# A nanobody against ribosomal protein bS6

The target was the bacterial small ribosomal subunit protein bS6: MRKYEVLFIANPDIDEDSLNGVIEKISGWIQASGGVVEKVENWGKKRLTYRIQKQRDGQYVLITANMEPSATKELSNNLRFVESIIRSMITLVEE

The starting nanobody, numbered sequentially along its chain, was: EVQLVESGGGVVQPGGSLRLSCVASRITVSKHYMAWYRQTPGNQRDWLATIYIRGLLVYADSVKGRFTVSRDNAKNTVYLQMNSLRPEDTALYYCRDLTGGYWGQGTLVTVSS

A model of the two together, with the target as the first chain:
Amino acid sequence: MRKYEVLFIANPDIDEDSLNGVIEKISGWIQASGGVVEKVENWGKKRLTYRIQKQRDGQYVLITANMEPSATKELSNNLRFVESIIRSMITLVEE
Amino acid sequence: EVQLVESGGGVVQPGGSLRLSCVASRITVSKHYMAWYRQTPGNQRDWLATIYIRGLLVYADSVKGRFTVSRDNAKNTVYLQMNSLRPEDTALYYCRDLTGGYWGQGTLVTVSS
């Protein structure tokens, strides 16, 4: 198990219920791989972070989770098929 | 400021049951991802269960089938129903707001003869 940050940007027009559905879908994939979600931060629209050089309009969510490193590739692939996600990134949190 | 107050801990015999409560203030539990953790001395906090906004329930393998998380939105309260308790369940139990990152102060559960 290692600590990862899963950042995704959803369509700017996504409603709250649909956004929570995306969060729960991602969390379900993390759990199915044996992981644990530790934090879910809804950053809202147009939030800038030091980890993203270009900002896009959208709804930004950061999920912090403990995952096996082998599970992150499958999660990344699954995220590409979520229509409401514009962009996603999975980053290892170093100690 | 957000406060999470756990209660319902106590001493119970092996095989017994307890229900823990976590009353929240300054947040609405139905709009946050809420979780239960526990901690034994000298160890980090272990995740037990999470209740998601849309009702997804997720459990650690160590408690699956024995513990149930739920919430009462009218009371702004999250519960942990603990059944078939074992001595290794002895710990300080914490409620956590995963959305805001806040912790409660904990409630002690002791499972002993």
């Amino acid at each position: 198990m290692r600590k990862y940050e899963v950042l995704f940007i959803a369509n700017p027009d996504i409603d709250e219920d649909s956004l929570n559905g995306v969060i729960e879908k991602i969390s379900g994939w993390i759990q199915a791989s044996g992981g644990v979600v530790e934090k879910v931060e809804n950053w809202g629209k147009k939030r800038l972070t030091y980890r993203i050089q270009k900002q896009r309009d959208g709804q930004y969510v950061l999920i912090t989770a403990n995952m096996e490193p082998s599970a992150t590739k499958e999660l990344s692939n699954n995220l590409r098929f979520v229509e409401s996600i514009i962009r996603s990134m999975i980053t290892l949190v170093e100690e | 400021e957000v406060q999470l107050v756990e209660s319902g801990g106590g001493v119970v015999q092996p095989g017994g049951s307890l229900r823990l409560s976590c009353v929240a203030s300054r947040i609405t539990v139905s709009k946050h991802y809420m979780a239960w953790y526990r901690q034994t001395p000298g160890n980090q906090r272990d995740w037990l269960a999470t209740i998601y906004i849309r009702g997804l329930l997720v459990y650690a393998d160590s408690v699956k089938g024995r513990f149930t998380v739920s919430r009462d939105n009218a009371k702004n309260t999250v519960y942990l129903q603990m059944n078939s308790l074992r001595p290794e369940d002895t710990a300080l139990y914490y409620c956590r707001d995963l959305t805001g990152g806040y912790w409660g102060q904990g409630t002690l559960v002791t499972v002993s003869s």

All structures and binding outcomes here were predictions from modelled interfaces, and none was measured.

## CDR1, CDR2 and CDR3 against the target's helix and strand

In the presence of Tyr33Val+Tyr52Asn, predicted binding appeared greatly diminished relative to the starting design, which remained the current lead. Tyr33 in CDR1 had hydrogen-bonded to the target's Asn20 and rested against its Ile23 and Val40, while Tyr52 in CDR2 had covered Glu24 and Ser27 of the target helix. The mutant could not be placed reliably. The smaller side chains may have left this surface poorly covered, but their effects could not be separated.

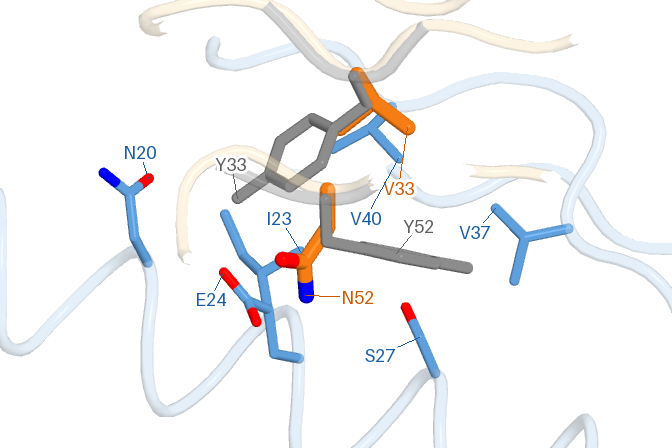
Tyr33Val+Tyr52Asn laid onto the earlier pose, with old side chains gray, new ones orange and target residues Asn20, Ile23, Glu24, Ser27, Val37 and Val40 blue. The close-ups each come from a single predicted structure, whose polar contacts are dashed; the text counts only contacts that most of the models share.

With Arg54Lys+Leu98Phe, recognition of the target was expected to deteriorate sharply. Arg54 in CDR2 had lain along the target's Asp17, Asn20, Gly21 and Glu24, forming a salt bridge to Asp17 and a backbone hydrogen bond to Glu24. Leu98 in CDR3 had leaned on target Glu38 and paired its backbone with that of target Val40. No dependable arrangement emerged for the mutant. Lysine kept the charge but lacked arginine's flat guanidinium group, and phenylalanine added bulk, so either could have been responsible.

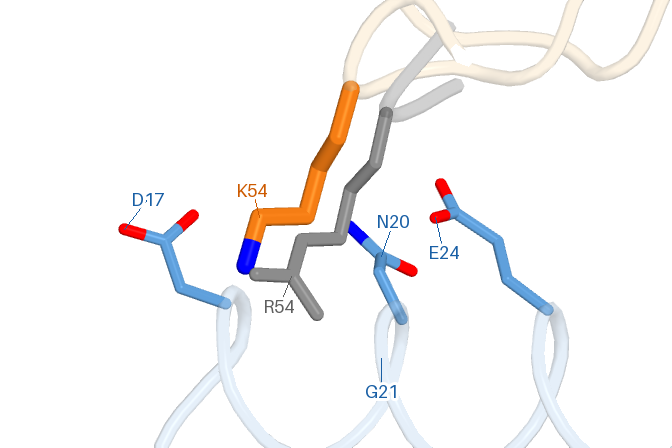
Arg54Lys beside target Asp17, Asn20, Gly21 and Glu24.

When Arg54Tyr+Arg96Tyr was tried, modelled binding dropped steeply. Arg96 in CDR3 had formed a salt bridge with target Glu38 and a hydrogen bond to its backbone. The mutations thus removed the positive partners of both Asp17 and Glu38 on the target, a plausible reason why the nanobody's position became uncertain.

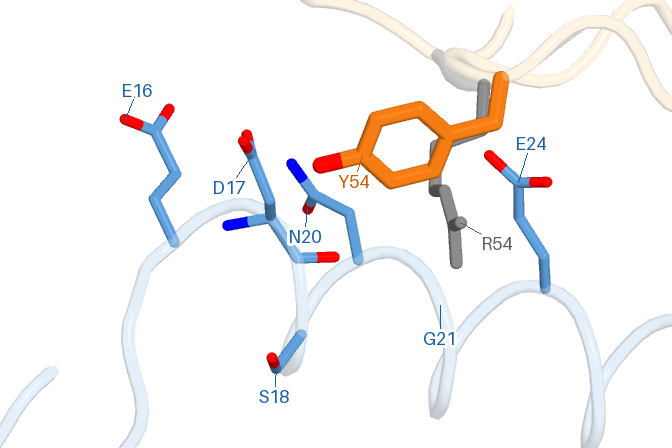
Arg54Tyr among target Glu16, Asp17, Ser18, Asn20, Gly21 and Glu24.

The Tyr52Phe mutant was predicted to perform far worse than the current lead. It lacked only a hydroxyl group and kept the ring that had covered target Glu24 and Ser27, yet it gave no trustworthy complex. The contacts did not explain so large a loss.

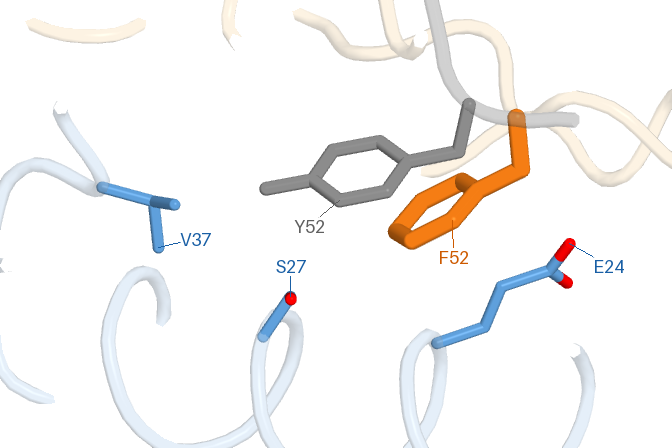
Tyr52Phe beside target Glu24, Ser27 and Val37.

With Ile53Ser present, computed binding appeared much diminished. Ile53 in CDR2 had sat against target Asn20, its backbone hydrogen-bonded to target Glu24, whereas the mutant's placement was unresolved. Serine could in principle have made the same backbone bond, so the loss of nonpolar bulk or a change in loop shape seemed the likelier cause.

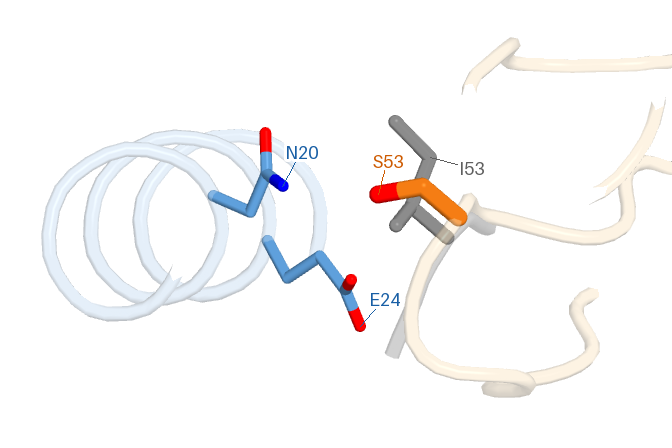
Ile53Ser laid onto the earlier pose, near target Asn20 and Glu24.

## Binder positions facing Lys39 and the helix of the target

After Gly101Ser, recognition was expected to continue essentially unaltered. This CDR3 position only grazed target Lys39, whether as glycine or serine, so the added hydroxyl apparently had little to act on. The mutation was not kept.

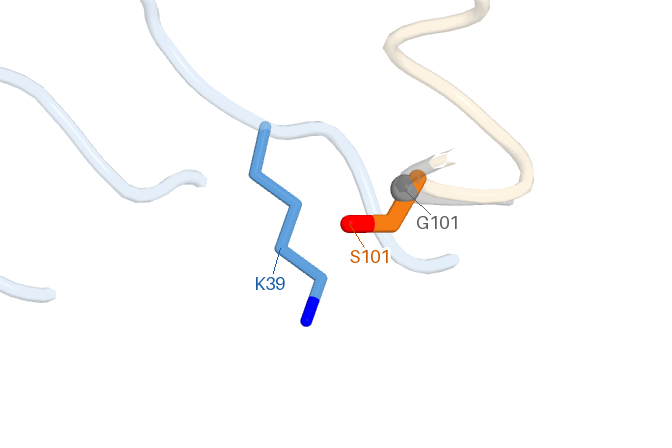
Gly101Ser near target Lys39.

Leu56Met was tried, and modelled binding rose, making this mutant the current lead. Leu56 in CDR2 had rested on target Glu24 and hydrogen-bonded to it through its own backbone. Methionine retained the packing, although the bond was absent from this model. Its flexible, unbranched chain may have fitted the helix better, but no new contact accounted for the gain.

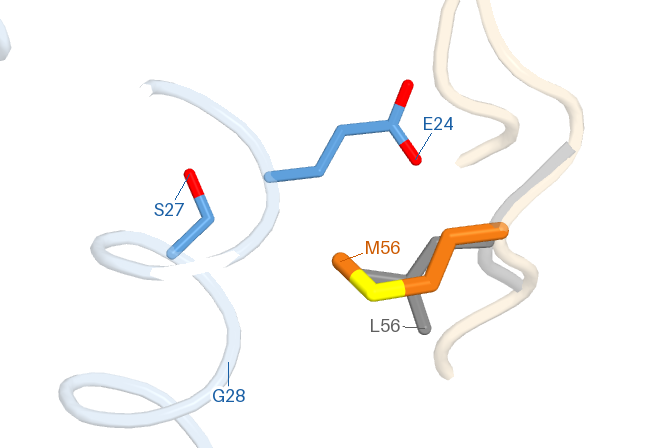
Leu56Met beside target Glu24, Ser27 and Gly28.

Against the target, Tyr33Arg+Tyr52Leu performed far worse in the prediction than the current lead. The rings that had met target Asn20, Ile23, Glu24, Ser27 and Val40 were again removed together, and again no credible binding geometry resulted. An extra positive charge near an acidic surface was evidently not enough to make this pair acceptable.

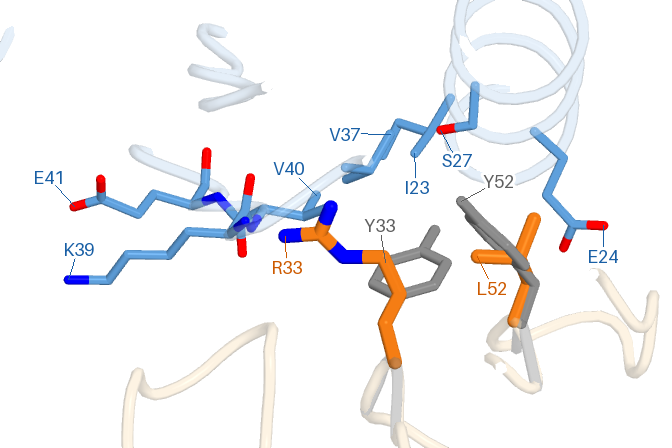
Tyr33Arg+Tyr52Leu laid onto the earlier pose, with target residues including Ile23, Glu24, Ser27 and Val40.

## The target backbone at Ser27, Glu38 and Val40

In the presence of Val58Gln+Arg96Trp, predicted binding appeared enhanced, and both mutations were carried forward. In CDR2, Gln58 preserved valine's contact with target Gln31 and added a hydrogen bond to the backbone of target Ser27. Trp96 gave up the salt bridge with target Glu38 but still bonded to its backbone, as an indole NH can. Elsewhere, binder Leu98 gained contact with target Val37, and framework Tyr37 of the binder lost its hydrogen bond to target Glu38. Neither mutation could be credited alone, but the salt bridge was dispensable in this setting.

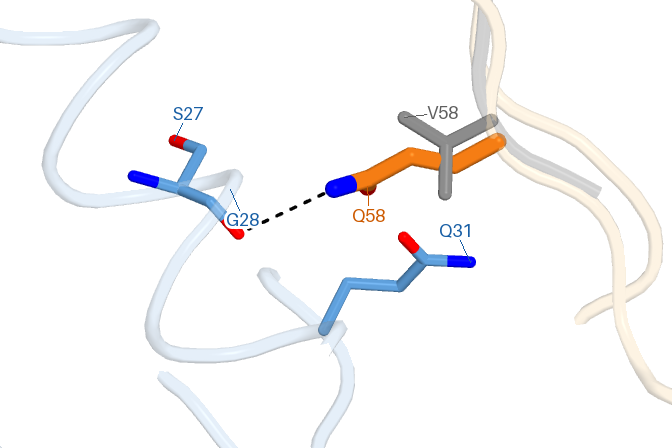
Val58Gln beside target Ser27, Gly28 and Gln31.

Once Tyr52Phe+Thr99Asn was made, recognition was expected to improve, and this mutant became the current lead. Phe52 covered target Glu24 and Ser27 as tyrosine had. In CDR3, Thr99 had scarcely reached target Val40, whereas Asn99 hydrogen-bonded to its backbone. That bond was an attractive explanation, though it was not tested alone. Because Tyr52Phe had fared very badly in the starting design, its effect seemed to depend on Asn99 or on the mutations already adopted.

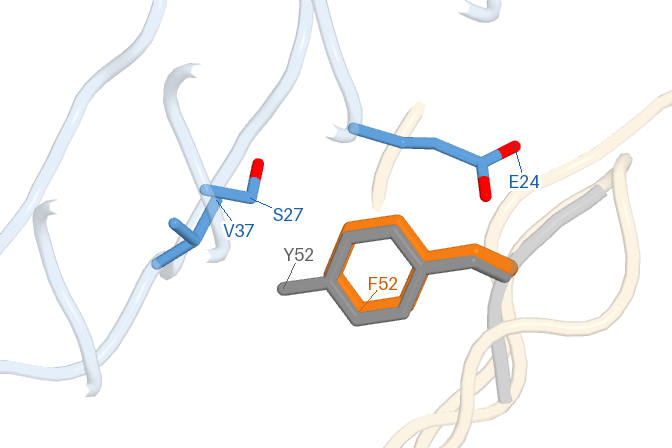
Tyr52Phe with target Glu24, Ser27 and Val37.

When Leu98Asn was tried, modelled binding fell heavily. Leu98 had nestled against Val37 and Glu38 of the target strand while pairing backbone to backbone with Val40, and the mutant could not be positioned with confidence. Asparagine was similar in size but polar, which suggested that leucine's nonpolar surface had helped hold CDR3 against the strand.

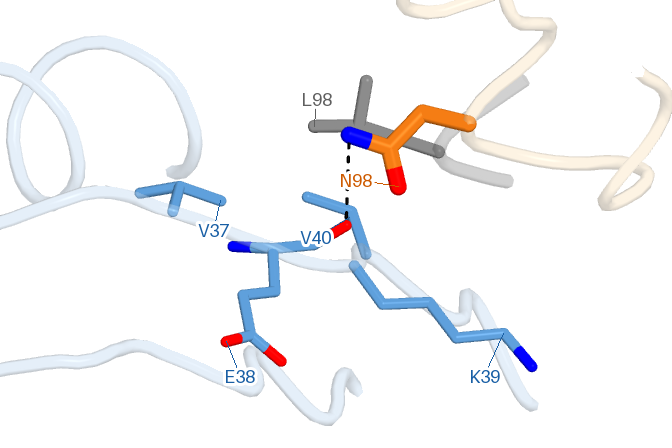
Leu98Asn along target Val37, Glu38, Lys39 and Val40.

## The acidic patch at target Asp17 and Glu24

The Arg54Gly mutant was predicted to perform far below the current lead. Glycine removed the whole side chain that had run along the target helix and paired with its Asp17, and no well-defined complex remained. This single mutation tied the loss to position 54, although extra loop flexibility may have added to the cost of the missing contacts.

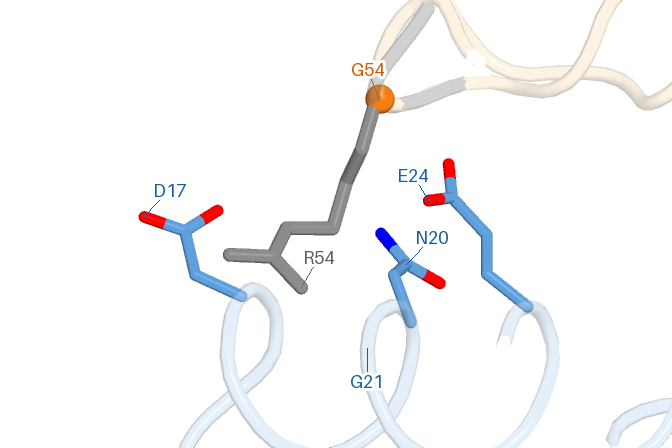
Arg54Gly beside target Asp17, Asn20, Gly21 and Glu24.

With Arg54Asp present, computed binding appeared severely diminished. In place of the salt bridge to target Asp17, aspartate brought a negative charge close to target Glu24, and binder Ile53 lost its contact with target Asn20. Repulsion between carboxylates probably compounded the loss of arginine's reach.

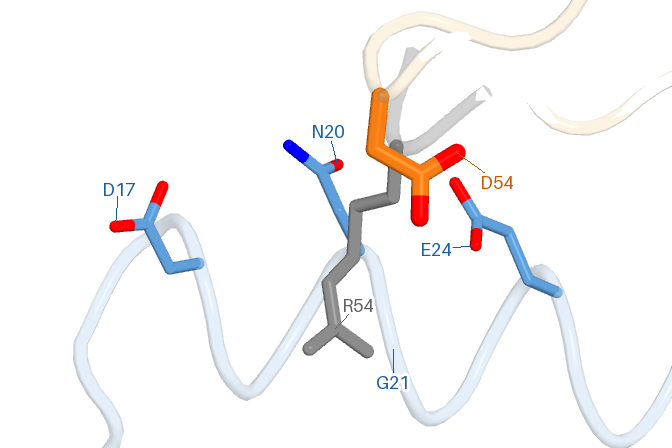
Arg54Asp facing target Asp17, Asn20, Gly21 and Glu24.

## Around target Gln31 and Val40

With the reversions Gln58Val+Asn99Thr, recognition was expected to deteriorate. Val58 still touched target Gln31 but lacked the hydrogen bonds that glutamine made in the current lead, to Gln31 and to the backbone of target Ser27. Thr99 likewise lost the bond to the backbone of target Val40. Binder Tyr59 also lost a backbone bond to target Gln31, and binder Arg54 its packing against target Asp17. The result supported a joint contribution from the two amide side chains, and both were retained.

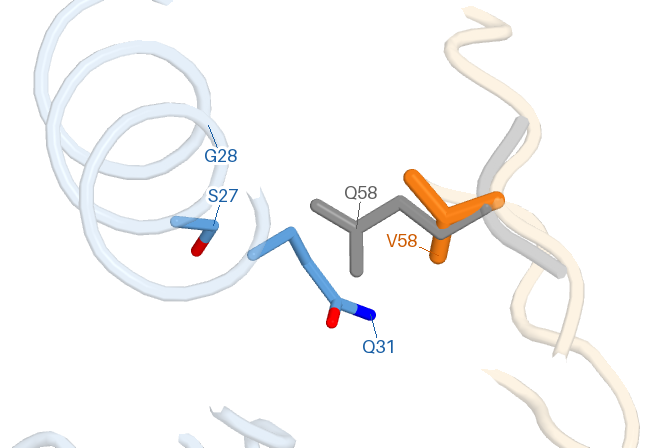
Gln58Val beside target Ser27, Gly28 and Gln31.

Tyr33Asn was tried, and modelled binding rose, so it entered the current lead. Tyr33 had hydrogen-bonded to target Asn20 and lain against target Ile23, Glu24 and Val40, while Asn33 merely brushed Val40. The contacts, which only decreased, did not explain the improvement. The result did show that the earlier double mutants had not established a need for tyrosine at this position.

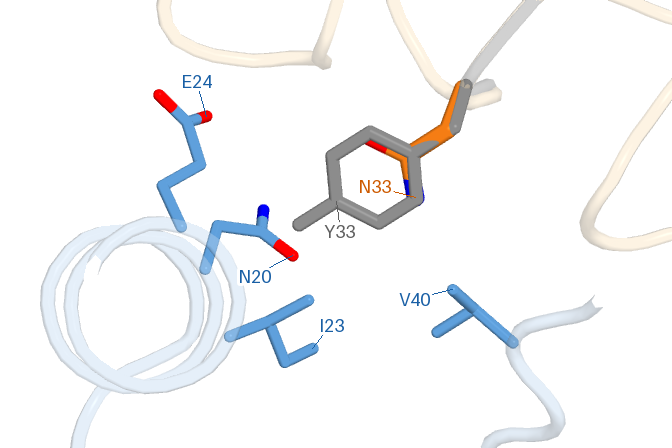
Tyr33Asn near target Asn20, Ile23, Glu24 and Val40.

## The CDR2 turn on the target helix

Against the target, Arg54Asn+Gly55Met performed far worse in the prediction than the current lead. Arg54 had still spanned target Asp17 to Glu24, while its CDR2 neighbour Gly55 had made only glancing contact with Glu24. The mutant's orientation was uncertain. A short, neutral asparagine could not have supplied the salt bridge, and replacing glycine may also have strained the turn.

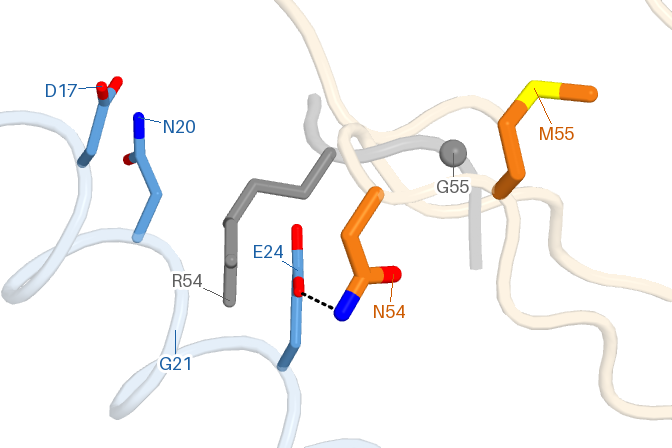
Arg54Asn+Gly55Met beside target Asp17, Asn20, Gly21 and Glu24.

In the presence of Phe52Val+Arg54Tyr, predicted binding appeared greatly diminished. The mutations removed both the ring over target Glu24 and Ser27 and the charge paired with target Asp17, and no reliable complex was obtained. The loss was consistent with every other replacement of Arg54, so valine's share remained unknown.

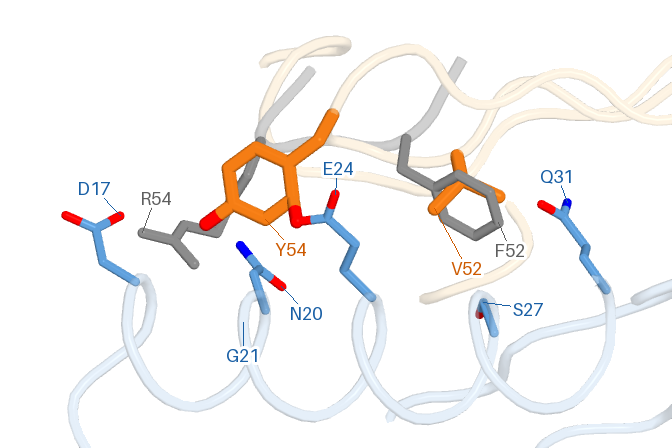
Phe52Val+Arg54Tyr with target Asp17, Asn20, Gly21, Glu24, Ser27 and Gln31.

## The interface as a whole

The best design carried Tyr33Asn+Tyr52Phe+Leu56Met+Val58Gln+Arg96Trp+Thr99Asn. Its interface was modelled with confidence, and its predicted binding was far better than that of the starting nanobody.

Its sequence was: EVQLVESGGGVVQPGGSLRLSCVASRITVSKHNMAWYRQTPGNQRDWLATIFIRGMLQYADSVKGRFTVSRDNAKNTVYLQMNSLRPEDTALYYCWDLNGGYWGQGTLVTVSS

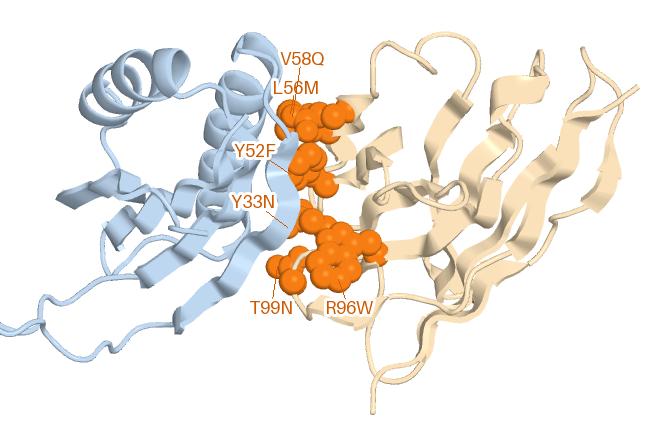
The whole final complex, with the target pale blue, the binder pale orange and the side chains that differ from the start as orange spheres.

On the target helix, the predictions favored a long, positive side chain at binder position 54, where arginine paired with target Asp17 and lay along Asn20, Gly21 and Glu24. Around it they favored nonpolar cover from CDR2, with an aromatic ring at 52, isoleucine at 53 and methionine at 56. On the target strand, they favored leucine at binder position 98, against target Val37 and Glu38. Hydrogen bonds to the target backbone also featured, from binder Gln58 and Asn99, which were favored as a pair, and from Trp96, which was never tested alone. Binder Trp47 and Tyr59 contacted target Val36 and Gln31, respectively, but were not varied.

The predictions disfavored every mutant that replaced Arg54, including one that set an acid beside target Glu24. They also disfavored the polar substitutions at binder positions 53 and 98, and every pair that removed the ring at 52. By contrast, they required neither a large residue at binder position 33, where asparagine was preferred to tyrosine, nor a salt bridge to target Glu38.